The site on Mini-ribonuclease 3 from Eubacteriales Family XIII Incertae Sedis poses a problem of mixed chemistry. Its helices display nonpolar side chains among charged and polar ones, so a binder has to cover the oily patches without burying polar groups unpaired. Here a helical minibinder of 66 residues is altered step by step, and each mutant is compared with the best design so far, the current lead. All structures and binding outcomes are predicted from computer models of the two proteins together, and none is measured.

Target: MEVNAKTANTTALAYIGDAVYEVYIRKYVLGDAPAGVNRMNRRVIRYVCADGQAKIAKELVKGFLSEDEIKLLKRGRNNTKTPKPRGSSPVDYKMATGFEALIGYLHLNGNVKRLEEIIRESIEIIEREGNL

Starting binder: YSFFDALRDDDGLYAFLKAFNDAFLDEIDRILLNNDDDDDTTITTVTRMFDSYLDFLTEFFRIILG

Predicted complex (target, then binder):
């Protein structure tokens, strides 16, 4: 059964999306330059933190995402489940939730090719902005 | 990350998923601390663990969302 983008619980989509995205990022960091556990964990944070995911989402909506993908991202962002974040802005938390909901949706529907395209672009977005 | 706080209304599910995630990441960290992180066997083992973790979560959420 396919997950319905218009009706599926976006909190549940964001939960599985958070796990999926973190796994992809950890595999990327492990393969790129293995260098002790603490240094790897620091590298992972810049991609998976709410601020990083919000930056990614803001760039992706500028032309990389389809209209349907943007609608789902916005539904996850606009979901009024009562978040009580510490350490991140409410705006960034909501954007990150929308990004994770999109990731979870693509994963559960088995759209692996599109999922990997989005994750690869997400990594490039972070690395371009952090390149000094 | 405060995502788990947003799921608080289902305390049993939240507690299970948080404990499972914490235990999984702790085991990954333990393996990487005790082995060369560029060792092919270690990388293969950790990669298989990530894949198995996602397979489990995928089936779990398909049931919940189906």
């Amino acid at each position: 059964m396919e997950v319905n983008a218009k009706t599926a619980n976006t909190t549940a989509l964001a939960y599985i999306g958070d796990a999926v995205y973190e796994v992809y990022i950890r595999k990327y960091v492990l393969g790129d330059a293995p260098a002790g556990v603490n240094r790897m964990n620091r590298r992972v944070i810049r991609y998976v933190c709410a601020d990083g995911q919000a930056k990614i989402a803001k760039e992706l909506v500028k032309g990389f995402l389809s209209e349907d993908e943007i609608k789902l991202l916005k539904r996850g962002r606009n979901n009024t489940k009562t978040p009580k974040p510490r350490g991140s802005s409410p705006v960034d938390y909501k954007m990150a939730t929308g990004f994770e909901a999109l990731i979870g949706y693509l994963h559960l529907n088995g759209n692996v090719k599109r999922l990997e395209e989005i994750i690869r672009e997400s990594i490039e977005i972070i690395e371009r902005e952090g390149n000094l | 990350y405060s995502f788990f706080d947003a799921l608080r209304d289902d305390d049993g599910l939240y507690a299970f998923l948080k404990a499972f995630n914490d235990a999984f990441l702790d085991e990954i960290d333990r393996i990487l601390l005790n082995n060369d992180d560029d060792d092919d066997t270690t990388i293969t083992t950790v990669t298989r663990m990530f894949d198995s973790y996602l397979d489990f979560l995928t089936e779990f959420f398909r049931i919940i969302l189906g």

## Mutant 1: Leu25→Phe

Leu25, in the binder's second helix, rests against the target's Arg26. Does Leu25→Phe leave the predicted affinity intact?

Prediction: No, affinity actually increases. Phe25 keeps that contact and also reaches target Glu22 and Val23, probably because a broad ring covers more of this surface. Binder Leu32 and Tyr53 also pick up target Met40 and Ala19, respectively. This mutant becomes the current lead.

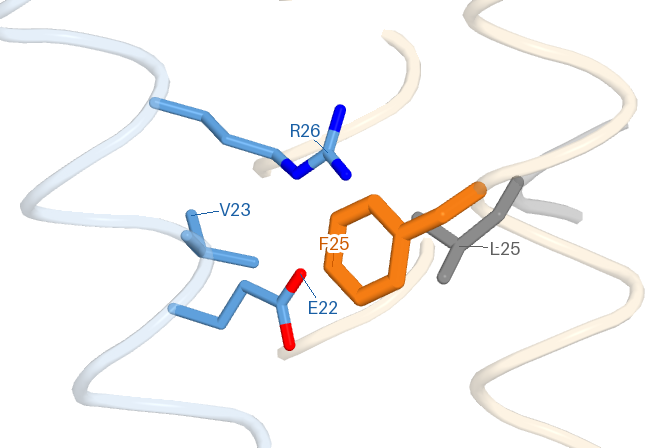
Leu25→Phe, with the old side chain in gray, the new one in orange, and target Glu22, Val23 and Arg26 in blue. The close-ups each come from a single predicted structure, whose polar contacts are dashed; the text goes by what most predictions agree on, which may be fewer bonds.

## Mutant 2: Leu54→Tyr

Leu54, in the binder's third helix, sits against target Val20 and Val23. Is modelled binding gained or reduced with Leu54→Tyr?

Prediction: Reduced, by a wide margin. The mutant finds no reliable placement on the target. A rigid, hydroxyl-bearing ring may be too bulky for the space beside the valines. Leu54 stays.

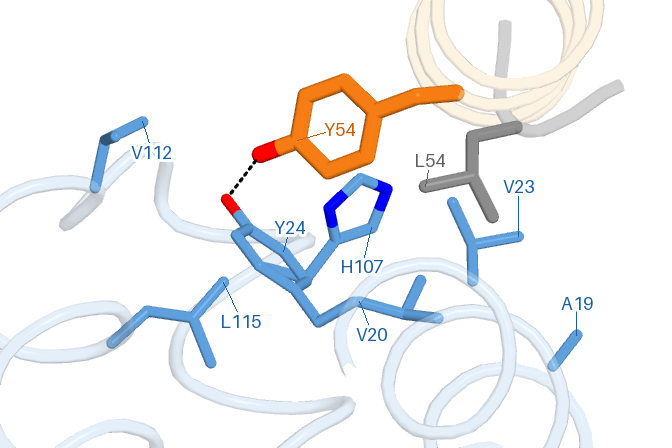
Leu54→Tyr among target residues including Val20, Val23, Tyr24 and His107.

## Mutant 3: Leu13→Met

Leu13, in the binder's second helix, only grazes target Tyr15. Is the Leu13→Met mutant expected to bind the target worse?

Prediction: No, about equally. Met13 makes no lasting contact, which suggests that this position is peripheral to the interface. The current lead is unchanged.

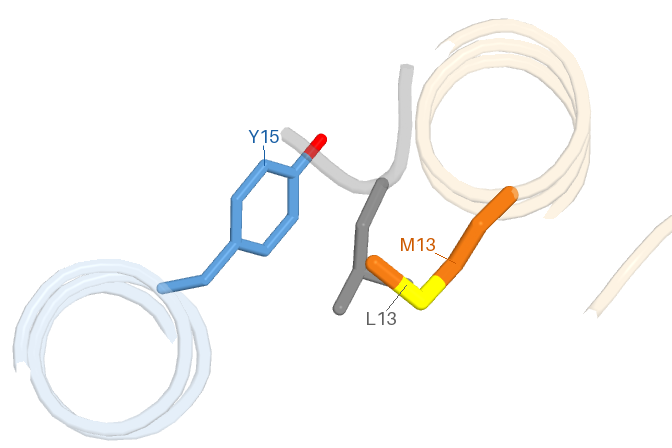
Leu13→Met near target Tyr15.

## Mutant 4: Asp29→Glu/Leu54→Phe

Asp29, in the binder's second helix, forms a salt bridge with target Arg26, hydrogen-bonds to target Asn41 and touches target Val37. Binder Leu54 lies on target Val20 and Val23. Does Asp29→Glu/Leu54→Phe preserve the predicted affinity?

Prediction: No, affinity drops steeply. No trustworthy complex emerges, and the pair is discarded. The longer acid could misalign the polar contacts, or the ring could crowd the valines as tyrosine may have done, but neither substitution can be singled out.

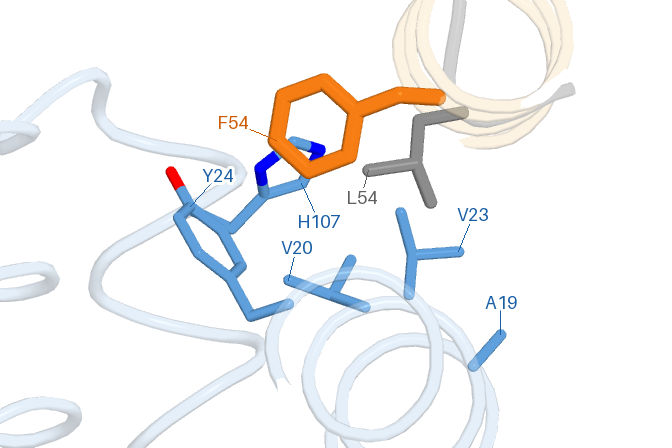
Leu54→Phe with target Ala19, Val20, Val23, Tyr24 and His107.

## Mutant 5: Phe50→Arg/Phe61→Leu

Both positions lie in the binder's third helix. Phe50 covers the target's Val23, Arg26 and Lys27, while Phe61 nestles among the target's Ala12, Tyr15, Ile16 and Leu108. Is computed binding gained or reduced with Phe50→Arg/Phe61→Leu?

Prediction: Reduced. Arg50 forms a salt bridge with target Glu22 but lies against the like charge of target Arg26, and Leu61 retains only target Ile16 and Leu108. The binder shifts, making new polar contacts elsewhere while its Phe25 loses target Glu22 and Arg26. Lost packing and charge repulsion plausibly outweigh the gains, though each substitution's share is unclear. Neither is kept.

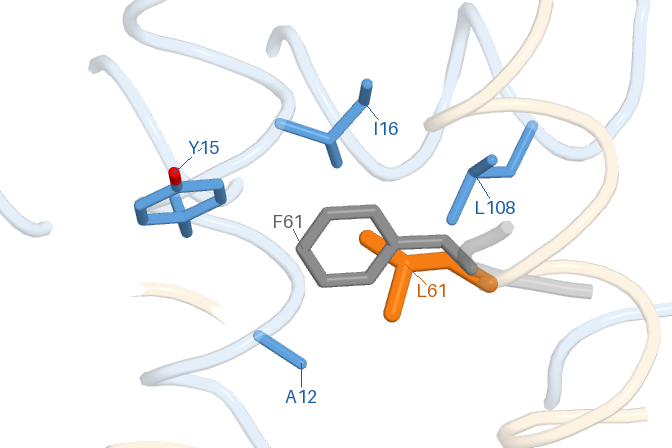
Phe61→Leu with target Ala12, Tyr15, Ile16 and Leu108.

## Mutant 6: Asp38→Ala

Asp38, in the loop between the binder's second and third helices, just brushes target Pro34. Is the Asp38→Ala mutant predicted to bind worse?

Prediction: Yes, far worse. The binder can no longer be placed with confidence. So faint a contact does not explain the loss, but the aspartate may help shape the loop. Asp38 remains.

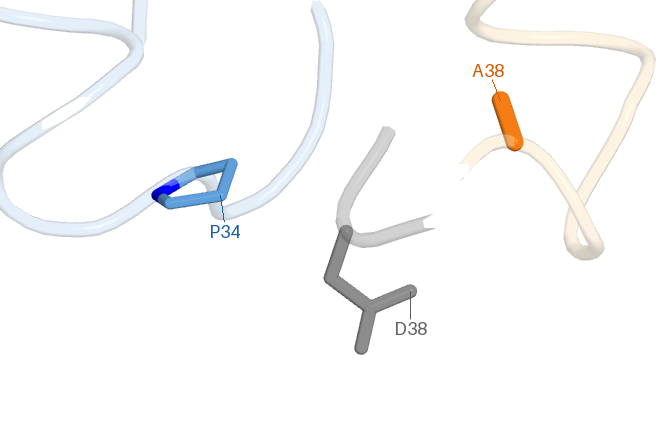
Asp38→Ala near target Pro34, with the mutant laid onto the earlier design's pose.

## Mutant 7: Gly66→Gln

Gly66, the binder's last residue, has no stable contact with the target. Does Gly66→Gln leave the modelled affinity where it is?

Prediction: No, affinity actually increases greatly. Gln66 makes only glancing contact with target Met1. Binder Leu17 gains a backbone hydrogen bond to target Tyr15, while binder Leu32, Asp37 and Tyr53 lose their packing against target Met40, Pro34 and Ala19, respectively. These changes do not readily account for so large a gain. Replacing a flexible glycine might steady the end of the adjoining helix. This mutant becomes the current lead, carrying Phe25 and Gln66.

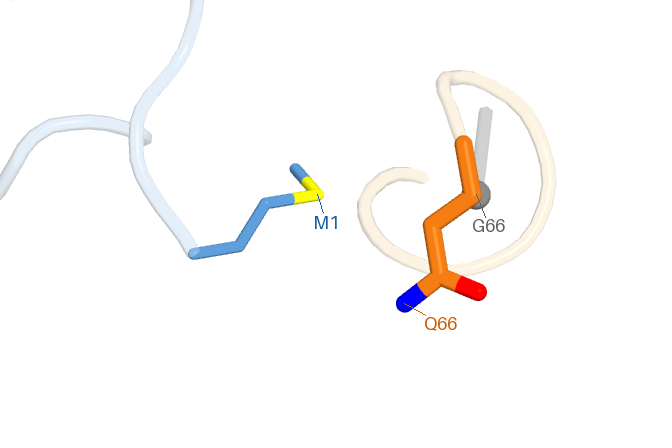
Gly66→Gln beside target Met1.

## Mutant 8: Val46→Met

Val46, in the binder's third helix, lightly touches target Leu30. Is predicted binding gained or reduced with Val46→Met?

Prediction: Sharply reduced. Met46 reaches target Met40, but binder Asp29 loses its hydrogen bond to target Asn41. The longer side chain may make its new contact by disturbing the fit nearby. Val46 is retained.

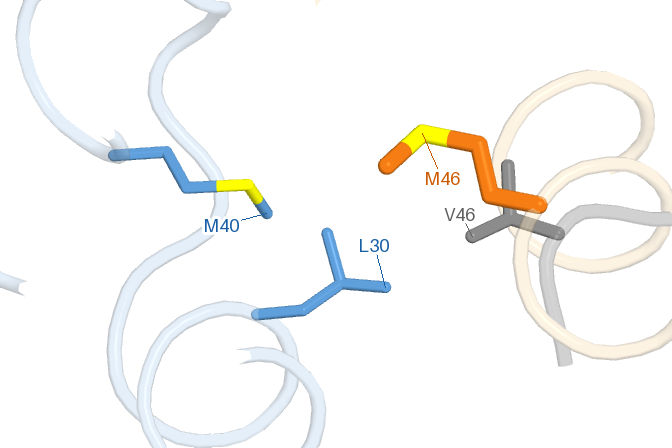
Val46→Met with target Leu30 and Met40.

## Mutant 9: Phe50→Arg

Binder Phe50, which spans the target's Val23, Arg26 and Lys27, is now changed alone. Is the Phe50→Arg mutant expected to bind worse?

Prediction: Yes, much worse. No dependable arrangement of the complex is found, so this substitution is damaging even with binder Phe61 in place. It probably both removes nonpolar cover and brings a positive charge to an already positive patch. The current lead stands.

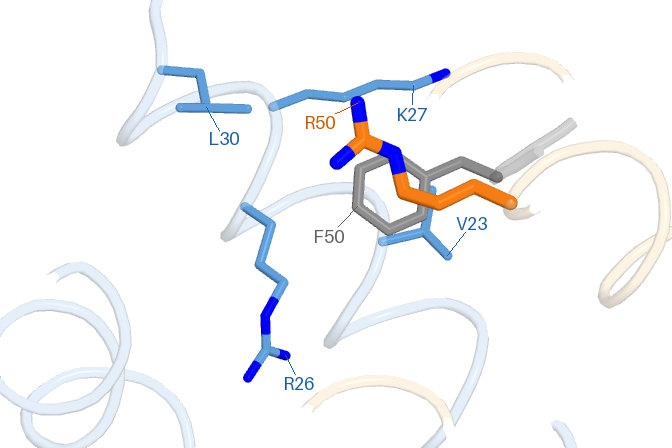
Phe50→Arg with target Val23, Arg26, Lys27 and Leu30.

## Mutant 10: Phe50→Val

The same binder ring, lying over the target's Val23, Arg26 and Lys27, is exchanged for a small nonpolar side chain. Does Phe50→Val leave the computed affinity intact?

Prediction: No, affinity falls a long way. Val50 still meets target Val23 and Lys27 but misses Arg26. Despite some new packing elsewhere, binder Asp29 loses target Val37 and Asn41, and binder Tyr14 loses target Tyr15. Together with the arginine result, this suggests that the position needs both size and nonpolar character. Phe50 stays.

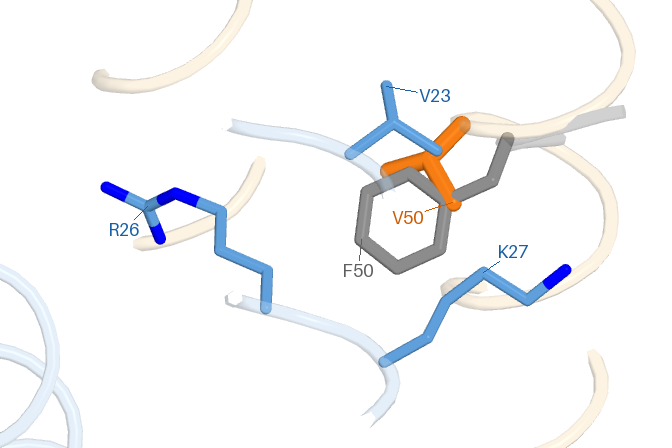
Phe50→Val with target Val23, Arg26 and Lys27.

## Mutant 11: Leu32→Pro

Leu32, late in the binder's second helix, leans on target Val37. Is modelled binding gained or reduced with Leu32→Pro?

Prediction: Greatly reduced. Pro32 has no persistent contact, and binder Asp29 again parts from target Val37 and Asn41. Proline lacks the backbone NH used in helical hydrogen bonds, so it likely distorts this stretch. New packing by binder Tyr53 and Gln66 evidently does not compensate, and Leu32 is kept.

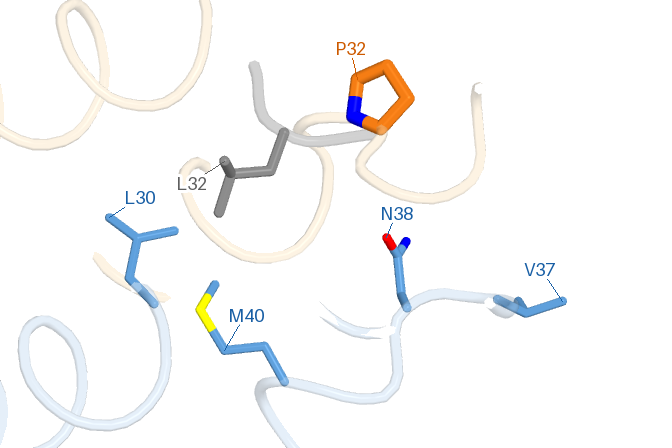
Leu32→Pro with target Leu30, Val37, Asn38 and Met40.

## Mutant 12: Asn21→Leu

Asn21, in the binder's second helix, is in marginal contact with target Tyr15 and Ala19. Is the Asn21→Leu mutant predicted to bind the target worse?

Prediction: Yes, far worse. Leu21 settles against target Ala19 and the binder's third helix gains some packing, but binder Leu17 loses its backbone hydrogen bond to target Tyr15. The small polar residue may permit a local geometry that leucine upsets. Asn21 remains.

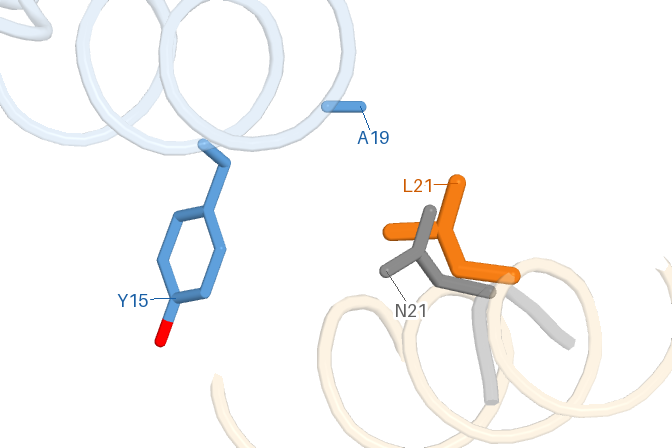
Asn21→Leu beside target Tyr15 and Ala19.

## Mutant 13: Asp29→Leu

Binder Asp29 pairs its charge with target Arg26, hydrogen-bonds to target Asn41 and adjoins target Val37. Does the predicted affinity hold with Asp29→Leu?

Prediction: No, affinity drops heavily. Leu29 keeps only the contact with target Val37, and binder Phe25 and Tyr14 slip off target Val23 and Thr11, respectively. Leucine branches much as aspartate does but cannot form the salt bridge or hydrogen bond, which points to the carboxylate as the feature that matters. Asp29 is retained.

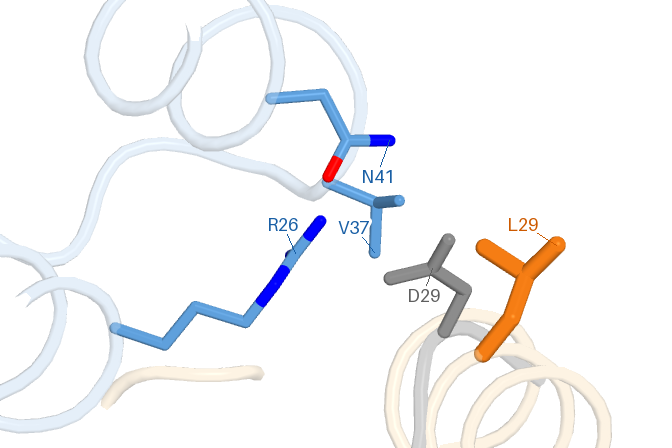
Asp29→Leu with target Arg26, Val37 and Asn41.

## Mutant 14: Asp10→Glu/Asp37→Ala

In the current lead, neither Asp10 in the second helix nor Asp37 in the following loop holds a steady contact with the target. Is computed binding gained or reduced with Asp10→Glu/Asp37→Ala?

Prediction: Gained. Glu10 just reaches target Asn9, and Ala37 tucks against target Pro34 and Met40. A methyl group plausibly suits that nonpolar patch better than a charge does, but the substitutions are not tested apart, so the gain belongs to the pair. Both enter the current lead.

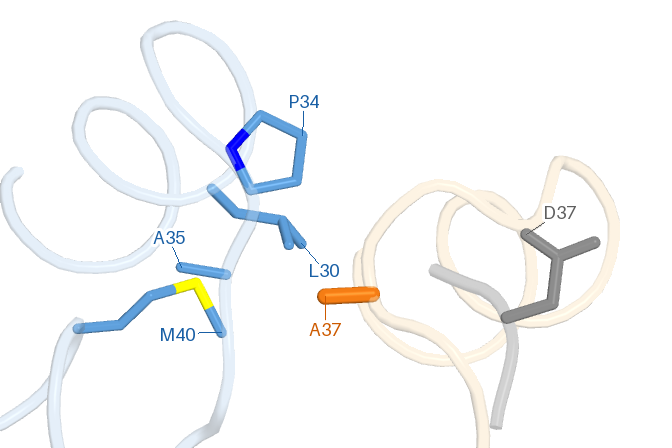
Asp37→Ala with target Leu30, Pro34, Ala35 and Met40, the old binder laid onto the new pose.

## Mutant 15: Leu33→Glu

Leu33, near the end of the binder's second helix, contacts target Val37. Is the Leu33→Glu mutant expected to bind worse?

Prediction: No, about equally. Glu33 still touches target Val37, perhaps through its methylene groups while its charge faces water. Binder Leu54 gains a backbone hydrogen bond to target His107, as binder Leu17 and Lys18 lose theirs to target Tyr15. The substitution is not carried forward.

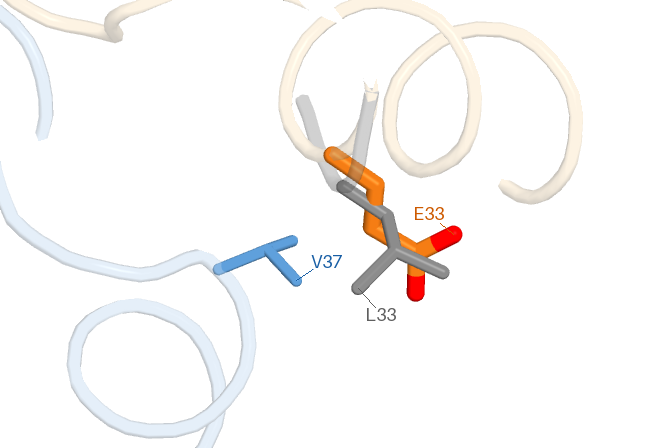
Leu33→Glu beside target Val37.

## Mutant 16: Leu33→Glu/Asp55→Arg

Binder Leu33 rests on target Val37, whereas Asp55, in the binder's third helix, has no regular partner on the target. Does Leu33→Glu/Asp55→Arg leave the predicted affinity intact?

Prediction: Yes, affinity is about the same. Glu33 keeps target Val37, although binder Leu32 loses it, and the backbone hydrogen bonds change as they do with Leu33→Glu alone. Arg55 finds no lasting partner, which probably explains why reversing this charge matters little. The current lead is unchanged.

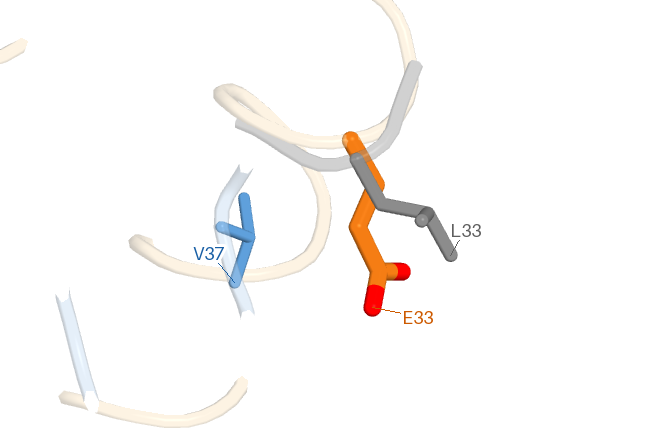
Leu33→Glu in the double mutant, beside target Val37.

## The final design and what this target wants

The best design overall is mutant 14, which carries Asp10→Glu/Leu25→Phe/Asp37→Ala/Gly66→Gln and is predicted to bind far better than the starting binder.

Final binder: YSFFDALRDEDGLYAFLKAFNDAFFDEIDRILLNNDADDDTTITTVTRMFDSYLDFLTEFFRIILQ

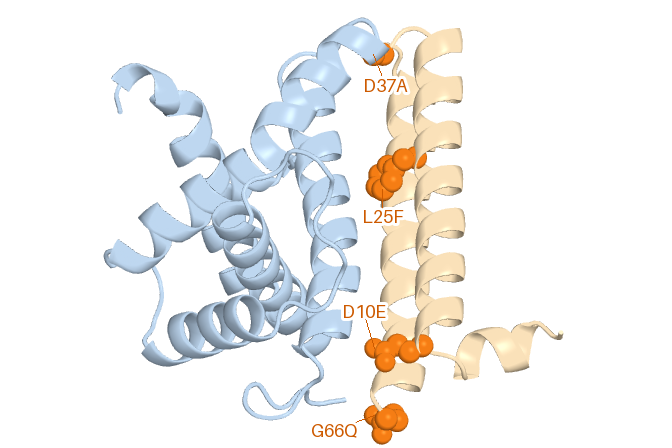
The whole final complex, with the target in pale blue, the binder in pale orange and the side chains that differ from the start as orange spheres.

The final interface is modelled with confidence. At its center, the predictions favor aromatic rings at binder positions 25 and 50, spread over the target's Glu22, Val23, Arg26 and Lys27. Beside them they favor aspartate at binder position 29, to pair with target Arg26 and Asn41, and leucine at position 54, against target Val20 and Val23.

The binder's Tyr14, Leu17, Leu57, Phe61 and Leu65 cover the target surface around Ala12, Tyr15 and Ile16. Binder Asp51 forms a salt bridge with target Lys27, and binder Thr58 hydrogen-bonds to target His107. None of these is varied alone, so the case for keeping them rests mainly on their contacts. Toward the binder's edges, the predictions favor glutamine over glycine at position 66, and Glu10 together with Ala37, while positions 13, 33 and 55 tolerate the substitutions tried.

The predictions disfavor a positive or small side chain at binder position 50, tyrosine at 54, loss of the acid at 29 or 38, and proline in the helix at 32. They also favor keeping the binder's Asn21 and Val46, where larger nonpolar replacements add packing but come with the loss of a hydrogen bond elsewhere in the interface.